# Reading a nanobody interface on a BolA family protein

A lone tyrosine, the only one in the target sequence, sits on a helix at the binding site, among small alanines and several charged side chains. The target is a bacterial BolA family transcriptional regulator, and the binder is a nanobody (VHH).

Target sequence: MDPTVIEERLREAFPEADVRLRDLTGTRDHWGCTVISKAFEGLGLVRRHQAVYACLNDLMAGDSAPIHALQLNTLTPSEAQKEA

Starting nanobody: QVQLVESGGGLVQAGGSLRLSCAASGSISDGDNMGWYRQAPGKQRELVAAIILGRFTNYADSVKGRFTISRGNAKNTVYLQMNSLSVEDTAVYYCAAADYRKNPGTRPESAYSYWGQGTQVTVSS

Folding the sequences together gives this model.
């Protein structure tokens, strides 16, 4: 699928977010996705991932869903600076 | 066990409006991620609108400017105001809610812990 669909969905849900996608397999259905947002402050990984999955639920649910795999890296801006 | 109950569906003429309601029958420990999804015959279920982390809103492109999601005063209730309806909006509308204390699994497709039974919306021209 076109990665801009994923990016637009996530940036609408997290307007201040930095969203970075990598096509892991070259097939446009296995994505590495980094989301950097202040919205994740104070949240553990489960809650961060649930929020991202809720944004993308219809793109991932079902046998014919356009996203087959999604590897998430969900960071606050402070955490992203430490990784840089 | 929490049950989500949708109401407010029905038959409406094109150009008209409907308001859908969804109420949880019990306590949701999280309640921060709730949304509306729809499925027309022969099509996959798709996002209509969602509230994310209790405050952010996410809309399908096809409904932006026409539909509004909101929370009720009780955090276990969400509404969908649907204006300027067209035939393409005809579908069964489902309410969904996350509960992070329920382990929905580690799989991305199980973002929501609870789904309602659906309410039919039919738009005639």
């Amino acid at each position: 699928m076109d990665p801009t669909v994923i990016e637009e969905r996530l940036r609408e849900a997290f307007p201040e977010a930095d969203v970075r996608l990598r096509d892991l397999t070259g097939t446009r259905d296995h994505w590495g996705c980094t989301v950097i947002s202040k919205a994740f402050e104070g949240l553990g990984l489960v809650r961060r991932h649930q929020a991202v999955y809720a944004c993308l639920n219809d793109l991932m649910a079902g046998d014919s869903a356009p996203i087959h795999a999604l590897q998430l890296n969900t960071l606050t801006p402070s955490e992203a600076q430490k990784e840089a | 066990q929490v049950q989500l109950v949708e109401s407010g569906g029905g038959l409406v003429q094109a150009g008209g409006s409907l308001r859908l309601s969804c109420a949880a029958s019990g306590s949701i420990s999280d309640g921060d991620n709730m949304g509306w999804y729809r499925q027309a015959p022969g099509k996959q279920r798709e996002l209509v609108a969602a509230i994310i982390l209790g405050r952010f809103t996410n809309y399908a492109d096809s409904v932006k400017g026409r539909f509004t999601i909101s929370r009720g005063n009780a955090k276990n209730t969400v509404y969908l105001q649907m204006n300027s309806l067209s035939v393409e909006d005809t579908a069964v509308y489902y309410c969904a809610a996350a509960d992070y204390r329920k382990n929905p699994g580690t799989r991305p497709e199980s973002a929501y812990s609870y789904w309602g039974q659906g309410t039919q919306v039919t738009v005639s021209s």

All structures and binding outcomes here are computed, not measured. Each candidate is built from the best design so far, called the template, and compared with it. Numbering is sequential along each chain, and residues belong to the nanobody unless marked as the target's.

## p.Ala98Gln + p.Pro108Asn

How would you characterise the binding outcome of this pair?

Prediction: Greatly impaired binding.

In the template's CDR3, Pro108 rests against target Tyr53 and Met60, while Ala98 only grazes target Gln50. The candidate has no reliable placement, so its contacts are unknown. A polar asparagine may suit that hydrophobic patch poorly, though the larger glutamine could also contribute. The starting design remains the template.

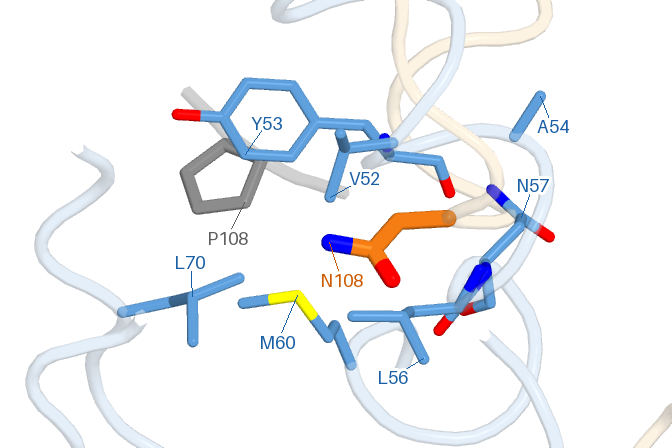
Replacement p.Pro108Asn is overlaid on the template's pose near target Tyr53 and Met60, with the old side chain gray, the new one orange and target residues blue. Only one of the repeated predictions is pictured each time, with dashes for its possible hydrogen bonds; the text counts only contacts that most of the models share.

## p.Thr57Ala + p.Tyr112Leu

Do these replacements sacrifice binding strength?

Prediction: Yes, a great deal of it.

Tyr112 in CDR3 lies against target Ala54 and Asn57, whereas Thr57 in CDR2 just brushes target Glu12 and Ala13. No dependable complex emerges. Losing the broad aromatic ring is a plausible cause, but neither replacement is tested alone. Both are dropped.

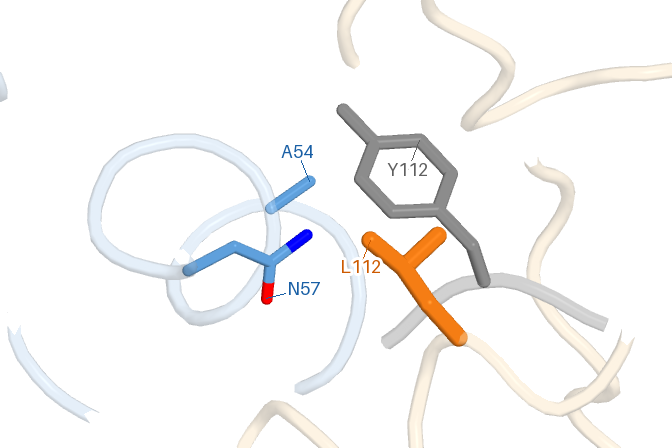
Replacement p.Tyr112Leu is shown beside target Ala54 and Asn57.

## p.Arg107Thr + p.Pro108Asp

How does this candidate fare compared with the template?

Prediction: It fares far worse.

Arg107 in CDR3 has only slight contact with target Tyr53, which neighbouring Pro108 covers along with target Met60. The new arrangement is uncertain, but burying a charged aspartate there would probably be costly. The template stands.

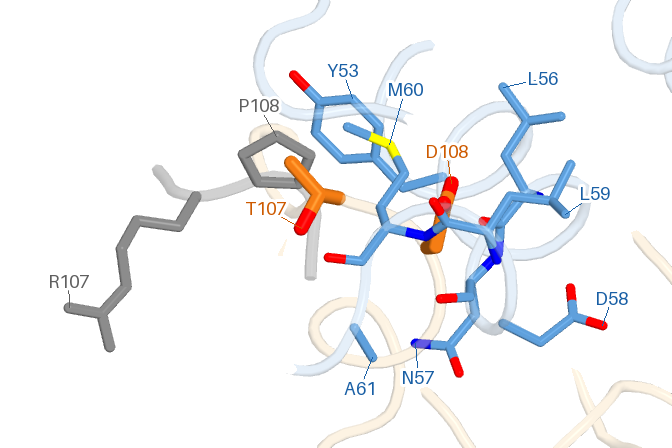
Replacements p.Arg107Thr + p.Pro108Asp are overlaid on the template's pose near target Tyr53 and Met60.

## p.Asn33Ser + p.Glu109Leu + p.Ala111Tyr

Which word fits this candidate's binding: stronger or weaker?

Prediction: Weaker, by a wide margin.

Asn33 in CDR1 and Ala111 in CDR3 both meet target Ala54, and Ala111 also touches target Tyr53. Glu109 makes a backbone hydrogen bond with target Asn57 and lies against target Ala61. Tyrosine may be too bulky for alanine's space, although there is no trustworthy pose to confirm this. None of the three is kept.

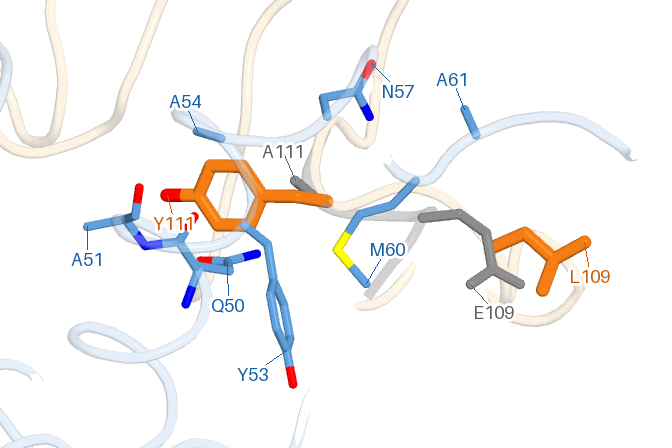
Replacements p.Glu109Leu + p.Ala111Tyr are superimposed on the template's pose beside target Tyr53, Ala54 and Asn57.

## p.Asn33Met + p.Thr57Lys + p.Asn58Pro

What is the binding outcome of this combination?

Prediction: Severely impaired binding.

Asn58 in CDR2 sits against target Arg9 and Ala13, next to the marginal Thr57, while Asn33 meets target Ala54. Proline removes a backbone hydrogen-bond donor and may distort this stretch, and the other replacements add length. The candidate finds no convincing position and is set aside.

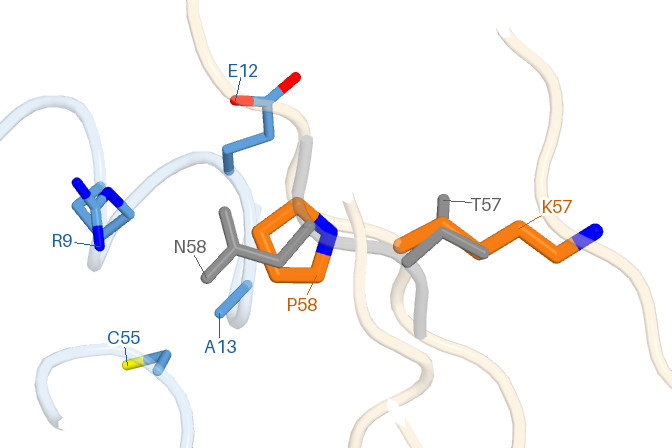
Replacements p.Thr57Lys + p.Asn58Pro appear with target Arg9, Glu12, Ala13 and Cys55.

## p.Tyr100Pro + p.Pro108Asp

Does this pair give up binding strength?

Prediction: Yes, the loss is large.

The template's CDR3 lays Tyr100 against target Arg47 and Pro108 against target Tyr53 and Met60. Both side chains are replaced, and relocating a proline could reshape the loop as well. The resulting contacts cannot be assigned, and the template is unchanged.

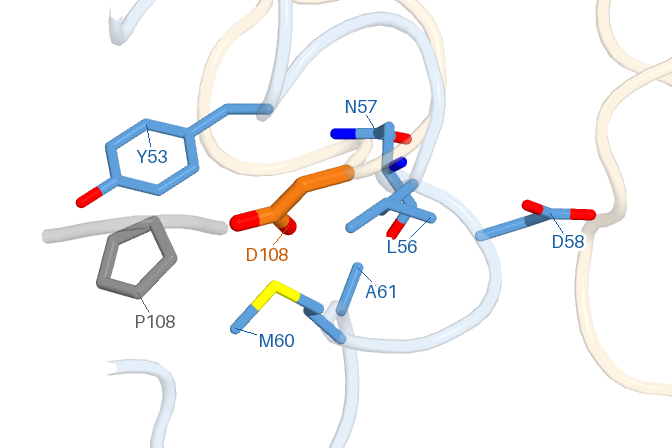
Replacement p.Pro108Asp is mapped onto the template's pose near target Tyr53, Asn57 and Met60.

## p.Asn33His + p.Pro108Gly

Could you briefly describe how this candidate fares relative to the template?

Prediction: It fares much worse.

Glycine has no side chain to offer target Tyr53 and Met60, and it tends to loosen a loop that proline stiffens. Histidine brings a ring to the spot where Asn33 meets target Ala54. Either could explain why the candidate cannot be placed reliably, and neither is retained.

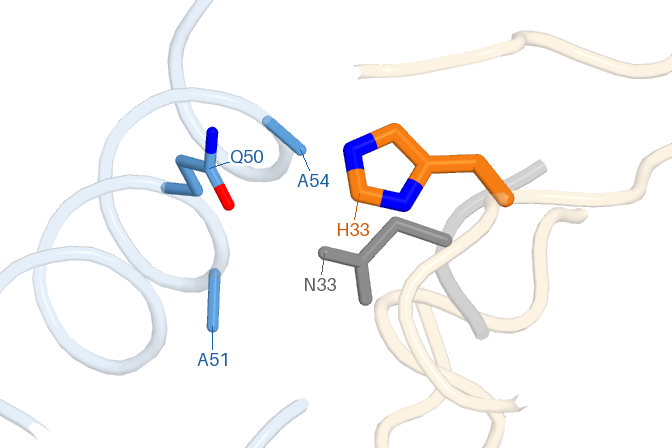
Replacement p.Asn33His is shown with target Gln50, Ala51 and Ala54.

## p.Arg55Ile + p.Tyr100Gly + p.Pro108Tyr

Stronger or weaker: which describes binding after these replacements?

Prediction: Far weaker.

Arg55 in CDR2 only skims target Ala39, so the CDR3 replacements are likelier causes. Glycine removes the ring beside target Arg47, and tyrosine may not fit where compact Pro108 meets target Tyr53 and Met60. With the geometry unresolved, both ideas remain inferences. The template stays.

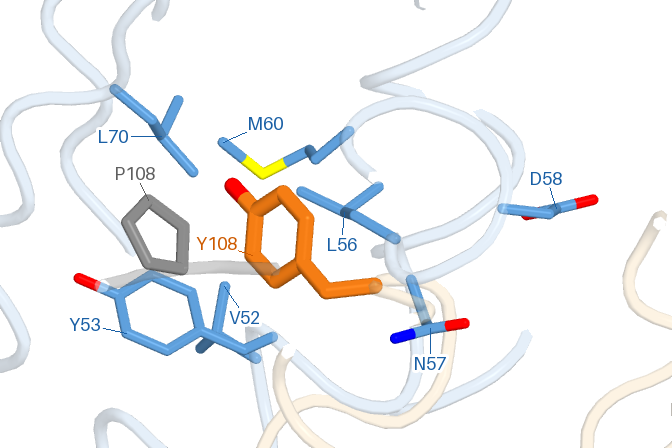
Replacement p.Pro108Tyr is overlaid on the template's pose among target Tyr53, Leu56 and Met60.

## p.Tyr100Phe + p.Asn103Val + p.Glu109Pro

How would you characterise binding with these CDR3 replacements?

Prediction: Greatly impaired.

Phenylalanine keeps the ring that faces target Arg47, and Asn103 has no lasting contact in this template. Proline could disturb the backbone through which Glu109 bonds to target Asn57. No credible complex is available to settle the cause, and the candidate is discarded.

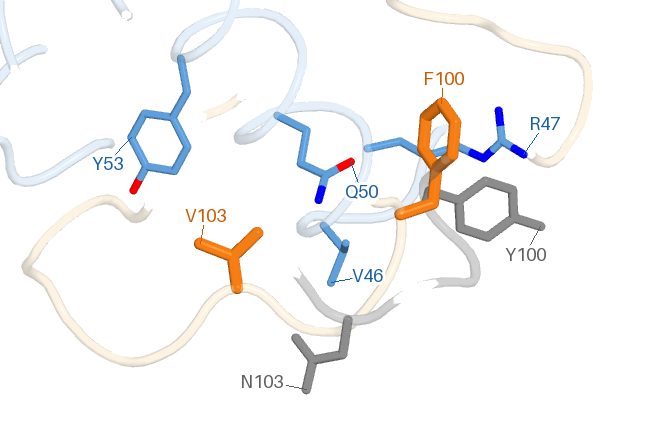
Replacements p.Tyr100Phe + p.Asn103Val appear near target Val46, Arg47, Gln50 and Tyr53.

## p.Asn58Arg + p.Tyr100Glu

Is binding strength sacrificed here?

Prediction: Yes, heavily.

Arginine in place of Asn58 would bring positive charge close to target Arg9. Glutamate might pair with target Arg47, but it gives up the flat surface that Tyr100 presents there. The modelling yields no dependable pose to support such a pairing, so neither replacement goes forward.

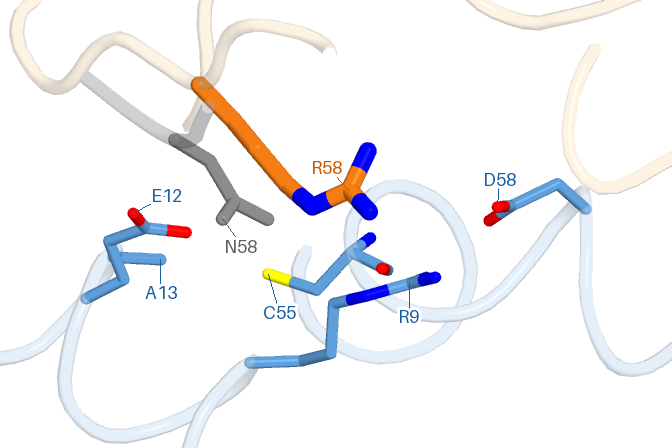
Replacement p.Asn58Arg is shown among target Arg9, Glu12, Ala13 and Asp58.

## p.Asp32Arg + p.Asn33Gln + p.Ile52Leu

How, in brief, does this candidate compare with the template?

Prediction: It fares far worse.

Asp32 in CDR1 forms a salt bridge with target Arg47, so reversing its charge probably turns attraction into repulsion. Ile52 in CDR2 nestles among target Phe14, Ala51, Ala54 and Cys55, where leucine's different branching could matter, as could a longer side chain at nearby position 33. The new contacts are undetermined, and the template holds.

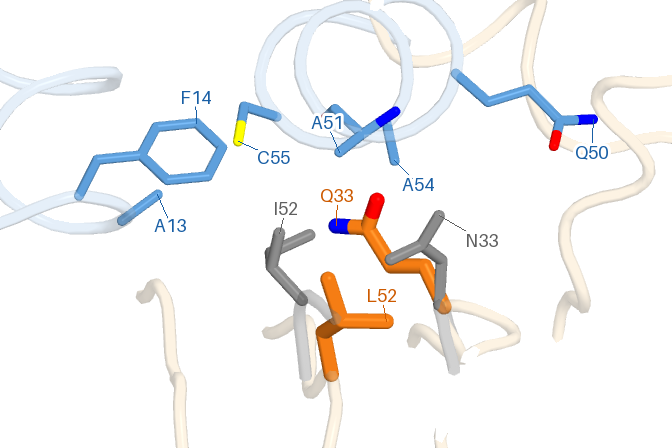
Replacements p.Asn33Gln + p.Ile52Leu are superimposed on the template's pose by target Phe14, Ala51, Ala54 and Cys55.

## p.Asn58Asp + p.Pro108Arg

Which word would you pick for this pair's binding: stronger or weaker?

Prediction: Much weaker.

Aspartate at position 58 could in principle complement target Arg9. Arginine, however, puts a long, charged chain where Pro108 meets target Tyr53 and Met60. That mismatch may be what leaves the candidate without a clear docking position, though aspartate is not ruled out. Both are dropped.

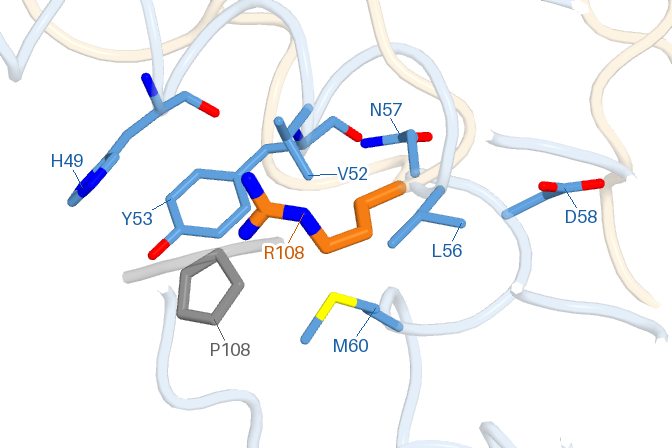
Replacement p.Pro108Arg is mapped onto the template's pose near target Tyr53, Asn57 and Met60.

## p.Phe56Tyr + p.Ala98His + p.Asp99Thr

What binding outcome follows from this combination?

Prediction: Sharply impaired binding.

Phe56 in CDR2 lies on a nonpolar patch of target Ala13, Pro15 and Ala39, which may not welcome a hydroxyl. Ala98 and Asp99 scarcely reach target Gln50, but they could help shape CDR3. With no reliable pose, the contacts do not single out a cause. The starting design is still the template.

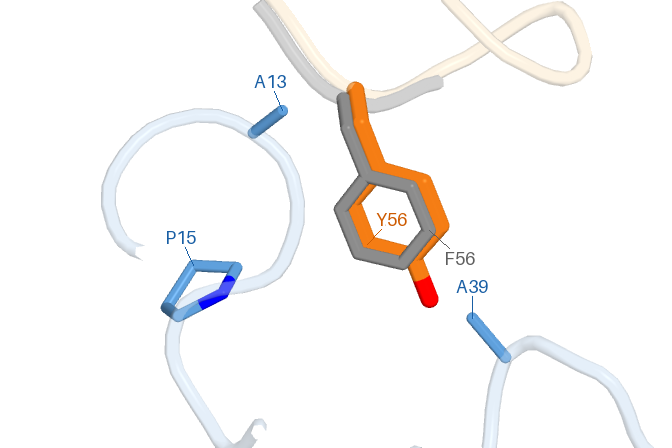
Replacement p.Phe56Tyr is overlaid on the template's pose beside target Ala13, Pro15 and Ala39.

## p.Asp30Gly + p.Asn58Met + p.Arg107Thr

Do these replacements sacrifice binding strength?

Prediction: No, strength improves.

Met58 keeps asparagine's contacts with target Arg9 and Ala13 and extends to target Glu12 and Cys55. Thr107 grazes target Tyr53 just as arginine does. Meanwhile Gly30 in CDR1 gives up a salt bridge with target Arg47, and Ile52 loses touch with target Ala54.

Methionine's flexible, nonpolar reach is the likeliest source of the gain, though it is not tested alone. This candidate becomes the template, carrying all three replacements.

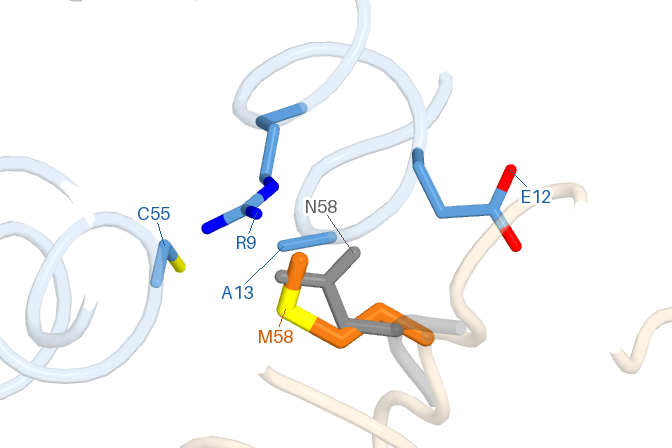
Replacement p.Asn58Met is shown with target Arg9, Glu12, Ala13 and Cys55.

## p.Gly30Trp + p.Leu53Glu + p.Ala111Ile

Could you say briefly how this candidate fares beside the new template?

Prediction: It fares much worse.

Leu53 in CDR2 rests on target Leu43 and Ala51, a hydrophobic surface that probably suits glutamate poorly. Isoleucine may crowd the spot where Ala111 meets target Tyr53, and tryptophan adds bulk where Gly30 has no lasting contact. The binding geometry becomes uncertain, and the template is kept.

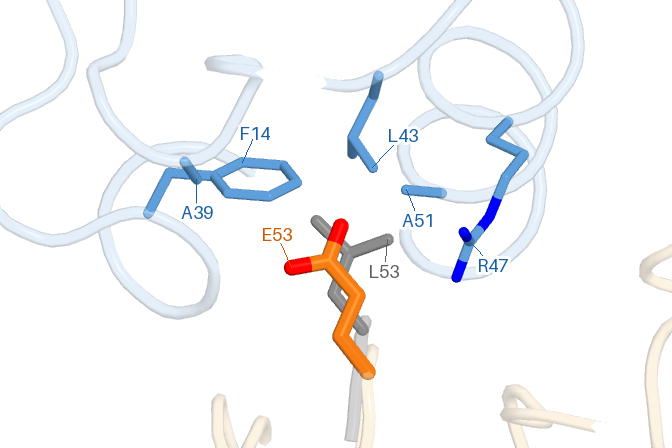
Replacement p.Leu53Glu is superimposed on the template's pose near target Leu43, Arg47 and Ala51.

## p.Met58Asn + p.Asn103Thr

Is this candidate's binding stronger or weaker?

Prediction: Far weaker.

Restoring asparagine removes the methionine that reaches target Glu12 and Cys55. In this template Asn103 also makes a backbone hydrogen bond with target Gln50, which a branched threonine could disturb. The candidate cannot be placed reliably, whereas the starting design can despite having Asn58, so the reversion may not be the whole story. Met58 and Asn103 stay.

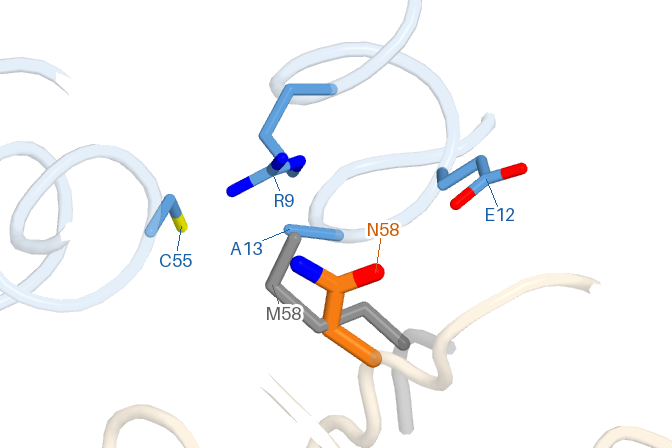
Replacement p.Met58Asn appears beside target Arg9, Glu12, Ala13 and Cys55.

## p.Ala98Ser + p.Pro104Met

How would you characterise the binding outcome of this pair?

Prediction: Improved binding.

Direct contacts at these CDR3 positions do not explain it. Like the residues they replace, Ser98 only brushes target Gln50, and Met104 only brushes target Val46 and Gln50. Elsewhere, Thr106 now settles against target Val46, and Ile52 regains target Ala54. The loop may be reseating itself, through either replacement or both. This candidate becomes the template.

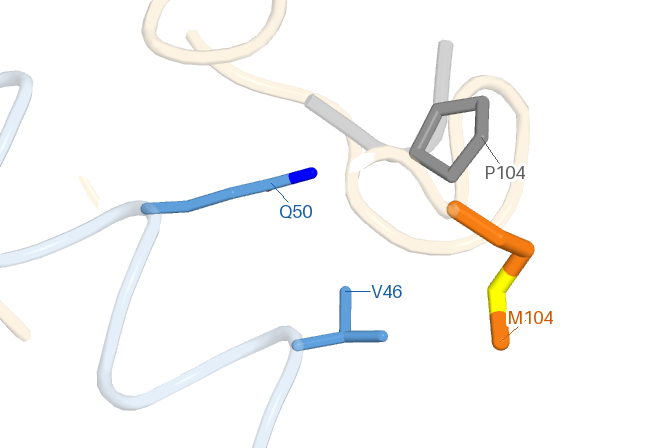
Replacement p.Pro104Met is shown near target Val46 and Gln50.

## p.Asp30Gly + p.Asn58Met + p.Ala98Ser + p.Pro104Met + p.Arg107Thr

The best design overall carries these five replacements. Its interface is modelled with confidence, and its predicted binding is far better than that of the starting nanobody.

Final nanobody: QVQLVESGGGLVQAGGSLRLSCAASGSISGGDNMGWYRQAPGKQRELVAAIILGRFTMYADSVKGRFTISRGNAKNTVYLQMNSLSVEDTAVYYCAASDYRKNMGTTPESAYSYWGQGTQVTVSS

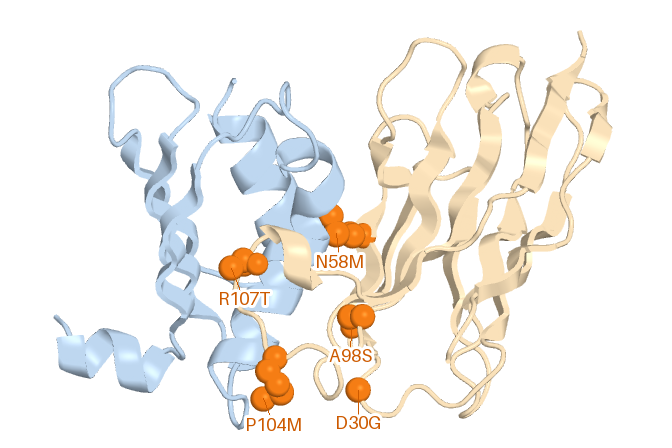
The final complex shows the target in pale blue and the nanobody in pale orange, with side chains that differ from the start as orange spheres.

## What this target wants from a binder

The predictions favor a hydrophobic CDR2. Ile52 and Leu53 cover the target surface around Phe14, Leu43 and Ala51, Phe56 lies by target Pro15, and Met58 stretches from target Arg9 to Cys55. In CDR3 they favor compact Pro108 and Ala111 against target Tyr53, with aromatic Tyr100 at target Arg47 and Tyr112 at target Ala54 and Asn57.

Polar contacts complete the modelled interface. Asp32 and Lys64 form salt bridges with target Arg47 and Glu12, respectively. Framework Tyr37 and Gln44 hydrogen-bond to the target's Ala54 backbone and Ser64, and the backbones of Asn103 and Gly105 engage target Gln50.

Candidates that replace Pro108 or Tyr100, enlarge Ala111, reverse the charge of Asp32, or put a charge at position 53 or 58 all have much weaker predicted binding. Each also carries other replacements, so these are cautions rather than isolated effects. The favored pattern preserves that core, places a flexible nonpolar side chain at position 58, and makes other changes at peripheral positions such as 30, 98, 104 and 107, where the choice of side chain may still matter.